User: The target is a bacterial peptide-methionine (R)-S-oxide reductase.

Target sequence: MKKDKEYWKKNLDKMSYEVLRNAATEMPFSGKYNMFFDNGLYKCKGCGNVLFDSKSKFDSGCGWPSFDECIKGSIIYKEDNSLNRKRTEILCSNCDGHLGHVFDDGPTETGLRYCVNSASLNFKKD

Starting nanobody, numbered sequentially: DVQLVESGGGSVQAGGSLRLSCAASGRTFSIDIYAWFRQAPGKEREFVVAIERDGSRTSYADSVKGRFTISVDNAKDTVYLQMNSLKPEDTAVYYCAAIQLTPDGMGTTPYWGLGTQVTVSS

Predicted complex (target, then binder):
Amino acid sequence: MKKDKEYWKKNLDKMSYEVLRNAATEMPFSGKYNMFFDNGLYKCKGCGNVLFDSKSKFDSGCGWPSFDECIKGSIIYKEDNSLNRKRTEILCSNCDGHLGHVFDDGPTETGLRYCVNSASLNFKKD
Amino acid sequence: DVQLVESGGGSVQAGGSLRLSCAASGRTFSIDIYAWFRQAPGKEREFVVAIERDGSRTSYADSVKGRFTISVDNAKDTVYLQMNSLKPEDTAVYYCAAIQLTPDGMGTTPYWGLGTQVTVSS
């Protein structure tokens, strides 16, 4: 999905625009999905692509929504060395919107922690 | 190591005001974010407000927007919470938190103070 800058500014609130299009990070503990565990699906707030199932969500204690796996094919991975540390950026596969990062320090069987900004997500209840 | 000591709690009538202080000591230069949380009896600890140490961004819980104001005085390593128009539902132990962000995970747990009681009577 390819849209210009004015489309995103018109269709997204300021925080979601800054996260999805400019790779901003919301303050920890401030996001509405941080301590939210209802059953359903998490979609990209920019384009509606289904990214995560609530069954994969867990409380990481880190201040951002955390998932131990994604919907197959929904995420693009991009290496990020910007803080003198190896991090893997995660993007929506449909609109290239920035979501957050994935780490290999997860506590469940997958070993993964997708650390995602609430401002990049819309929740759809079952 | 960071240590946090809250003060300024007390009892007020509904509609009143209180100002909480949180004095940080130790490795305070490593703190990126100060926050206030609160916990009412029988409830989970809940987020109230956070501020970046340089004051550039703040985030407030919806329940306190327009009534509470956070500020930081980095010369004194002290964060403040001005609480106006207090309601009985604001009654809780208020905890100061200091959050250190790391590049490799954003995964550090907060440093916590011991808390200060706020009681708002009708």
């Amino acid at each position: 999905m390819k849209k210009d800058k004015e489309y995103w500014k018109k269709n997204l609130d300021k925080m979601s625009y800054e996260v999805l299009r400019n790779a901003a990070t919301e303050m920890p503990f401030s996001g509405k999905y941080n301590m939210f565990f209802d059953n359903g699906l998490y979609k990209c707030k920019g384009c509606g692509n289904v990214l995560f199932d609530s069954k994969s969500k867990f409380d990481s204690g880190c201040g951002w929504p955390s998932f131990d796996e994604c919907i197959k094919g929904s995420i693009i991975y991009k290496e990020d060395n910007s803080l003198n540390r190896k991090r893997t950026e995660i993007l929506c596969s449909n609109c290239d919107g920035h979501l957050g990062h994935v780490f290999d320090d997860g506590p469940t069987e997958t070993g993964l922690r997708y650390c995602v900004n609430s401002a990049s997500l819309n929740f759809k209840k079952d | 190591d960071v240590q946090l000591v809250e003060s300024g709690g007390g009892s007020v009538q509904a509609g009143g005001s209180l100002r909480l202080s949180c004095a940080a000591s130790g490795r305070t230069f490593s703190i990126d974010i100060y926050a206030w949380f609160r916990q009412a009896p029988g409830k989970e600890r809940e987020f109230v407000v956070a501020i970046e140490r340089d004051g550039s961004r703040t985030s407030y819980a919806d329940s306190v927007k327009g009534r509470f104001t956070i500020s930081v005085d980095n010369a004194k390593d002290t964060v403040y919470l001005q609480m106006n128009s207090l309601k009985p539902e604001d009654t809780a132990v208020y905890y100061c938190a200091a959050i250190q962000l790391t590049p490799d995970g954003m995964g550090t747990t907060p440093y916590w103070g011991l808390g200060t009681q706020v009681t708002v009577s009708s």

All structures and binding effects here are computed by a model rather than measured.

What happens with I33M in CDR1, together with I99W and P103E in CDR3?

Model: This variant is computed to be unfavorable. Originally, I33 rests on target M27 and P28, I99 on target F29, and P103 on target R85. The model cannot place the variant reliably, so its new contacts and each mutation's role are unknown.

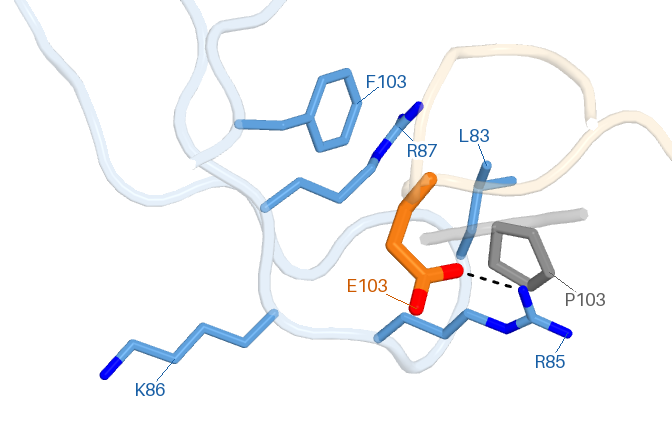
P103E near target L83, R85 and R87, with the old side chain gray, the new one orange and target residues blue. Throughout, dashed lines are the polar contacts of just the one model drawn; a bond that most other predictions lack is treated as absent in the text.

User: What about A50Y in CDR2?

Model: It is computed to be unfavorable, with no dependable binding geometry. The small A50 only grazes target M27, and there may be too little room for a tyrosine ring.

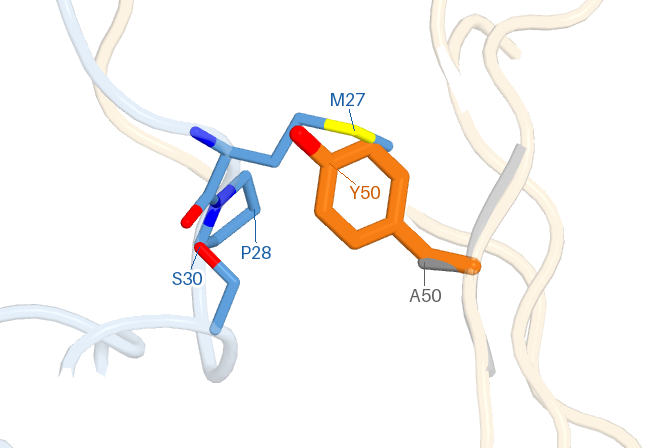
A50Y laid onto the earlier pose, beside target M27, P28 and S30.

User: And P110L in CDR3?

Model: The change is computed to be strongly favorable, and this becomes the running best. Both residues lie against target F29, but leucine offers a larger nonpolar surface and frees the backbone from proline's ring. That may let the loop settle differently: binder M106 gains a backbone hydrogen bond to target R113, while binder T108 now meets target P28 and hydrogen-bonds to the backbone of target C62.

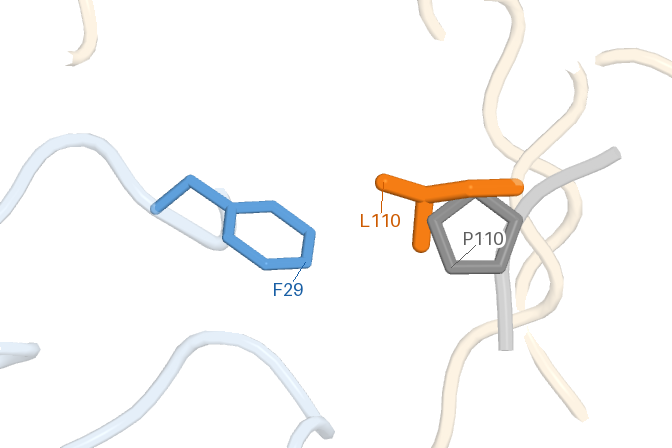
P110L beside target F29.

User: With L110 in place, how do L101V, P103Y and M106Y fare?

Model: They are computed to be about neutral together and are not kept. V101 rests on target P28, which leucine only brushed. Y103 trades proline's contact with target R85 for target T25, W64 and a backbone hydrogen bond to R87. Y106 keeps methionine's contacts with target W64, H101, F103, R113 and C115, adding T25 and a hydrogen bond to H101. Binder D104 gains a salt bridge to target R85, while binder I99 leaves target P28. The extra contacts bring no net predicted gain.

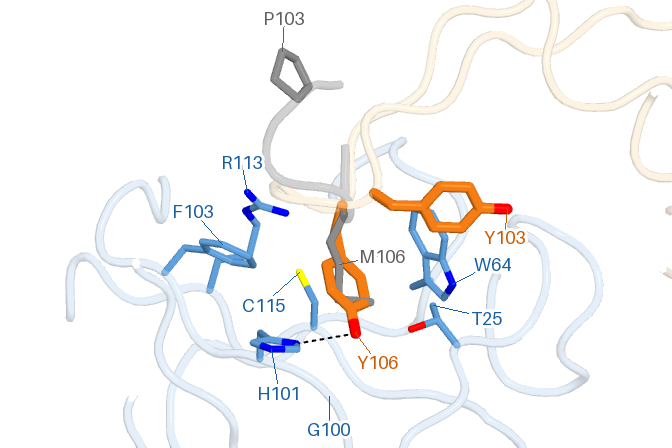
M106Y and P103Y with target T25, W64, H101, F103, R113 and C115.

User: What do R57L and S59V in CDR2 do alongside D104S?

Model: That combination is computed to be very unfavorable. L57 still touches target M27 but lacks arginine's hydrogen bond to the backbone of target T25. V59 sits closer to target M27 and S30 than serine does. S104 keeps its backbone bond to target R87 and moves from target F103 to R85. Losing the arginine's bond or the aspartate's charge could outweigh the added packing.

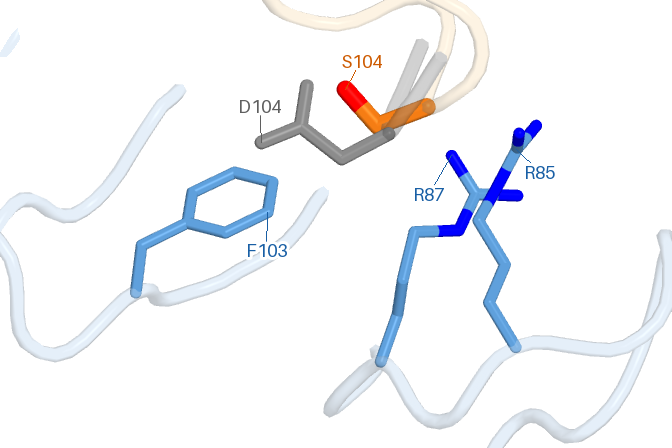
D104S with target R85, R87 and F103.

User: How about D104E, G107V and L110F?

Model: Together they are computed to be highly unfavorable, and no reliable pose emerges. In the running best, D104 contacts target R87 and F103, G107 skims target C62 and W64, and L110 lies on target F29. All three side chains grow, so crowding is plausible, though no single mutation can be blamed.

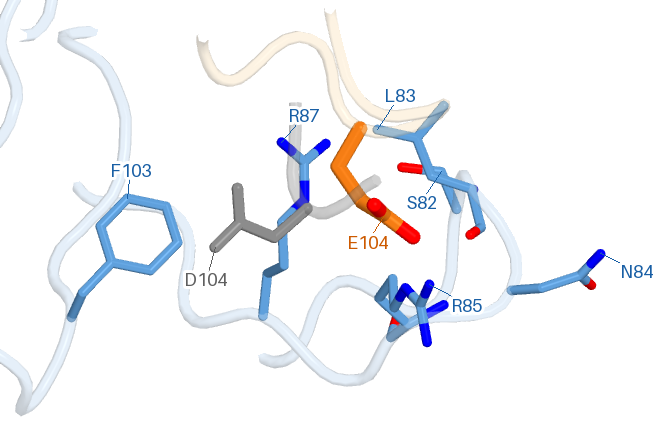
D104E laid onto the earlier pose, near target L83, R85, R87 and F103.

User: What does T108S do alone?

Model: It is computed to be unfavorable. Serine preserves the hydrogen bond to the backbone of target C62 but loses threonine's packing against target P28, F29, C62 and W64. The only difference is a methyl group, which apparently helps fill this nonpolar niche.

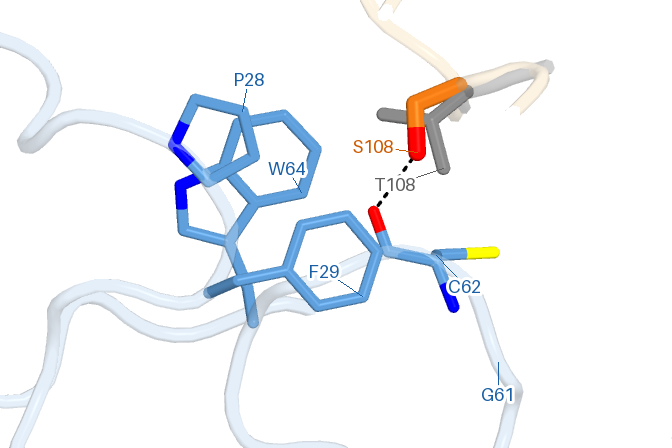
T108S among target P28, F29, C62 and W64.

User: And S59Y, G107H and T108V?

Model: The three are computed to be sharply unfavorable. Y59 leans on target S30, and H107 hydrogen-bonds to target D105, where the old residues made only glancing contacts. V108 has threonine's shape without its hydroxyl, and loses both the bond to target C62 and the contact with target P28. That may contribute, although the other mutations cloud the picture.

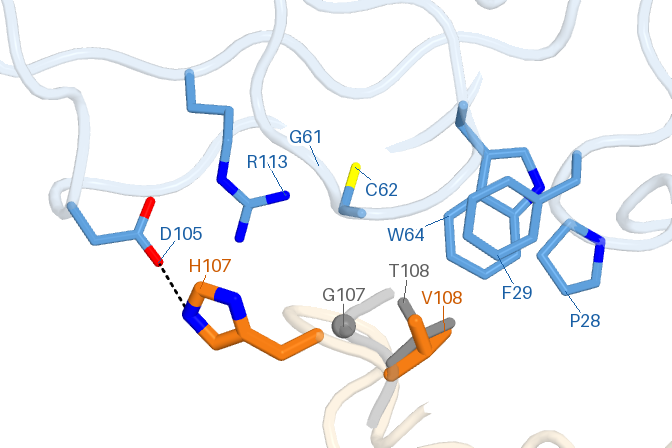
T108V and G107H with target P28, F29, C62, W64 and D105.

User: What comes of P103I, G105Q and G107D?

Model: This set is computed to be favorable, and all three carry forward in the running best. I103 moves from target R85 to the nonpolar L83 and makes a backbone hydrogen bond to target R87. Replacing glycines that hardly engage, Q105 bonds through its backbone to target R113, and D107 rests on target C62. Binder D104 gives up its bond to target R87 but touches L83 and forms a salt bridge with R85, while binder I99 leaves target P28. The loop seems to be reseated, with no one mutation isolated as the cause.

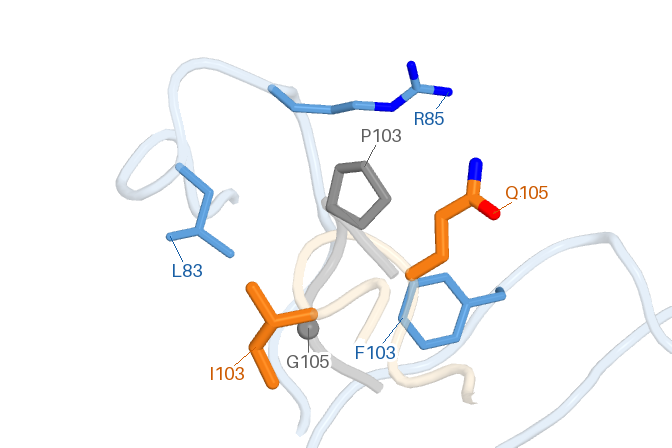
G105Q and P103I near target L83, R85 and F103, with the old binder laid onto the new pose.

User: From there, what about R57N, L101Y and L110M?

Model: The result is computed to be markedly unfavorable. The shorter N57 loses the bond to target T25 and scarcely reaches M27. Y101 adds target W64 to leucine's contact with P28, and M110 stays on target F29. Binder I103 also loses its bond to target R87. As with R57L, arginine's reach may be missed, but neither variant tests that alone.

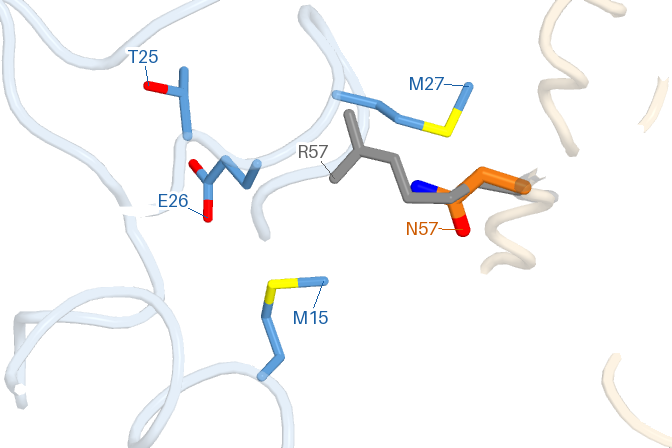
R57N near target T25, E26 and M27.

User: How do A50D, I51V and T108Y turn out?

Model: They are computed to be strongly unfavorable, and the model finds no convincing placement. A50 and I51 only brush target M27, whereas T108 nestles among target P28, F29 and W64. Tyrosine may overfill that niche, and a charge at binder position 50 may suit its nonpolar neighbor poorly.

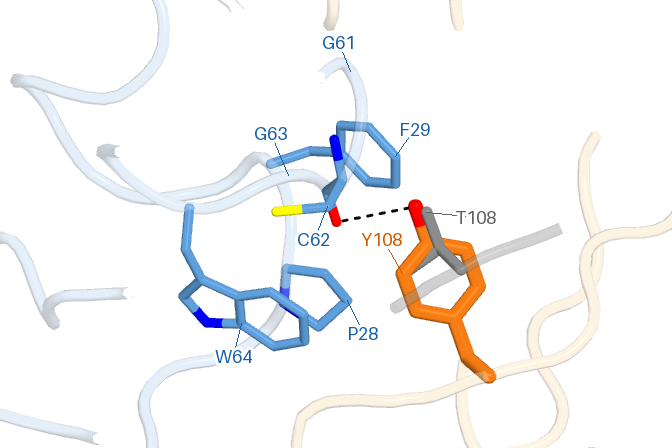
T108Y with target P28, F29, C62 and W64.

User: And I51T, M106Y and T108M?

Model: This variant is computed to be very unfavorable. Binder position 51 remains marginal to target M27. Y106 keeps methionine's packing and adds target T25, but the backbone bond to target R113 disappears. M108 keeps threonine's packing without its bond to target C62. Binder L101, I103 and D104 also lose contacts. Since M106Y appeared in a neutral variant, T108M is the likelier suspect, though the surrounding loop now differs.

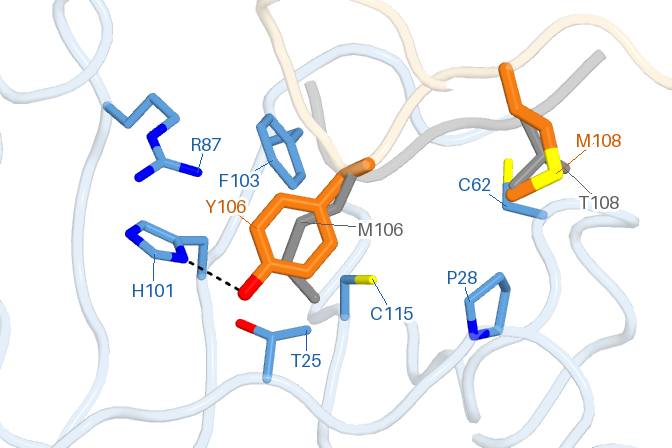
M106Y and T108M with target T25, P28, C62, H101, F103 and C115.

User: What about S59D by itself?

Model: It is computed to be unfavorable. Serine barely reaches target M27 and S30, while aspartate packs against S30 and hydrogen-bonds to it, and binder A50 closes on target M27. These gains don't explain the outcome, though partly burying a charge may carry a cost.

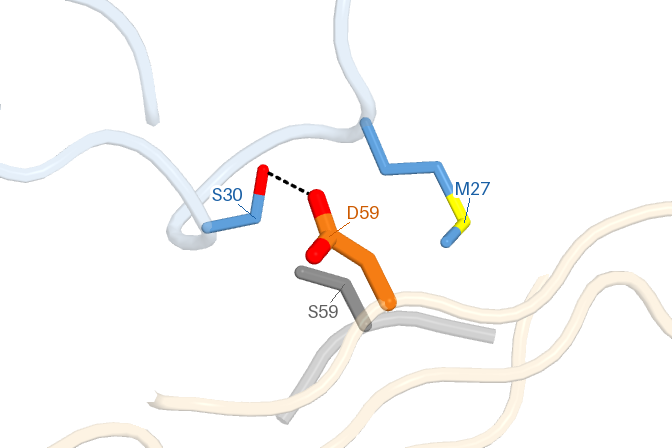
S59D beside target M27 and S30.

User: What happens with I33V, M106L and D107G?

Model: The combination is computed to be heavily unfavorable. The smaller V33 withdraws from target M27 and P28, and G107 from target C62. L106 loses the packing against target W64, H101, F103 and C115, plus the backbone bond to R113. Binder I103, D104 and T108 shed contacts too, although A50 and I99 gain some. Branched leucine may fit poorly where flexible methionine lies, but that effect is not isolated.

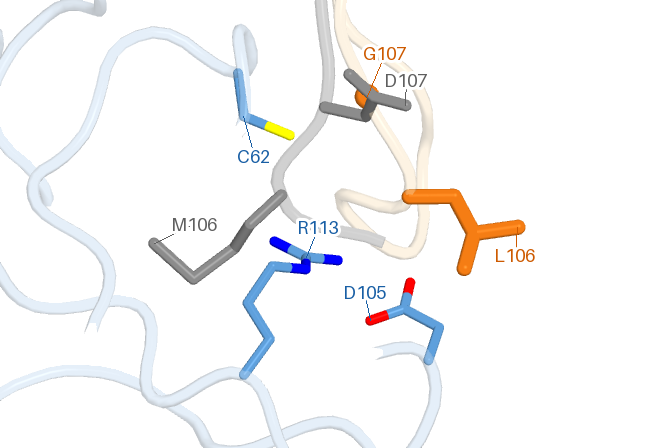
M106L and D107G near target C62, D105 and R113, with the old binder laid onto the new pose.

User: And L101Y, T108L and L110M?

Model: These are computed to be strongly unfavorable. Y101 only skims target P28, where leucine packs, and M110 remains on target F29. L108 retains threonine's nonpolar contacts but not its bond to target C62. The backbone bonds from binder I103 to target R87 and binder Q105 to target R113 also vanish, suggesting a displaced loop.

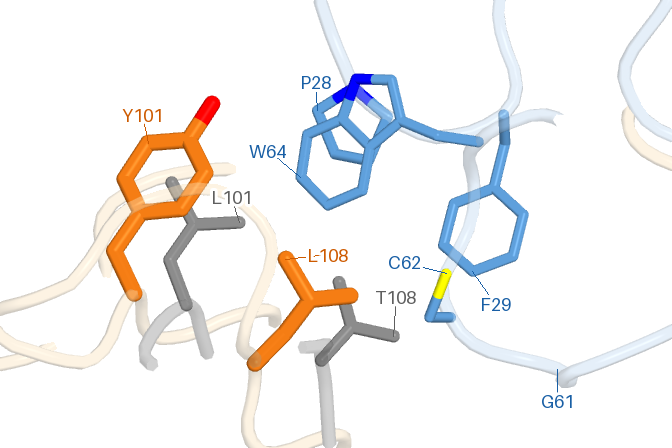
T108L and L101Y with target P28, F29, C62 and W64.

User: Which design is best overall, and what does this target want?

Model: The best carries P103I, G105Q, G107D and P110L. It is computed to be far more favorable than the start, with a confidently modelled interface.

Final sequence: DVQLVESGGGSVQAGGSLRLSCAASGRTFSIDIYAWFRQAPGKEREFVVAIERDGSRTSYADSVKGRFTISVDNAKDTVYLQMNSLKPEDTAVYYCAAIQLTIDQMDTTLYWGLGTQVTVSS

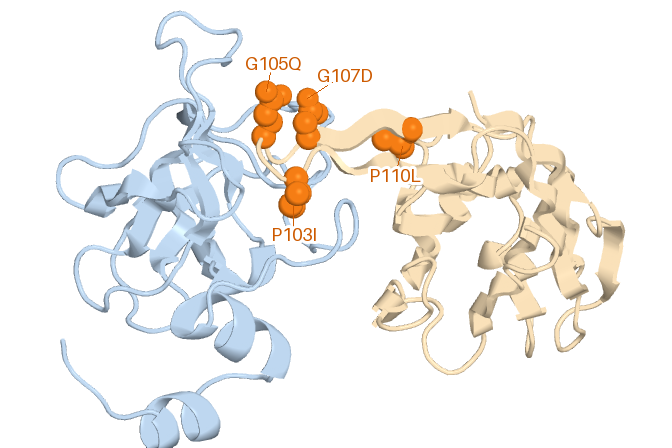
The final complex, with the target pale blue, the binder pale orange and the changed side chains as orange spheres.

The predictions favor nonpolar cover for target M27, P28 and F29, supplied by binder I33, framework F37 and F47, I99, L101 and L110, with leucine clearly preferred to proline at 110. Binder position 108 favors threonine, whose methyl appears to fill a niche while its hydroxyl bonds to the backbone of target C62. Binder M106 lies against target W64, H101, F103 and C115, and tyrosine there is tolerated in one combination.

Polar anchors surround this core: binder R57 to the backbone of target T25, binder D104 to target R85, and the CDR3 backbone to target R87 and R113, with binder I103 covering target L83.

The predictions argue against tyrosine at binder position 50, aspartate at 59 and serine at 108. Less certainly, because those mutations come in groups, they discourage replacing R57, putting leucine at 106, or using larger or purely nonpolar residues at 108.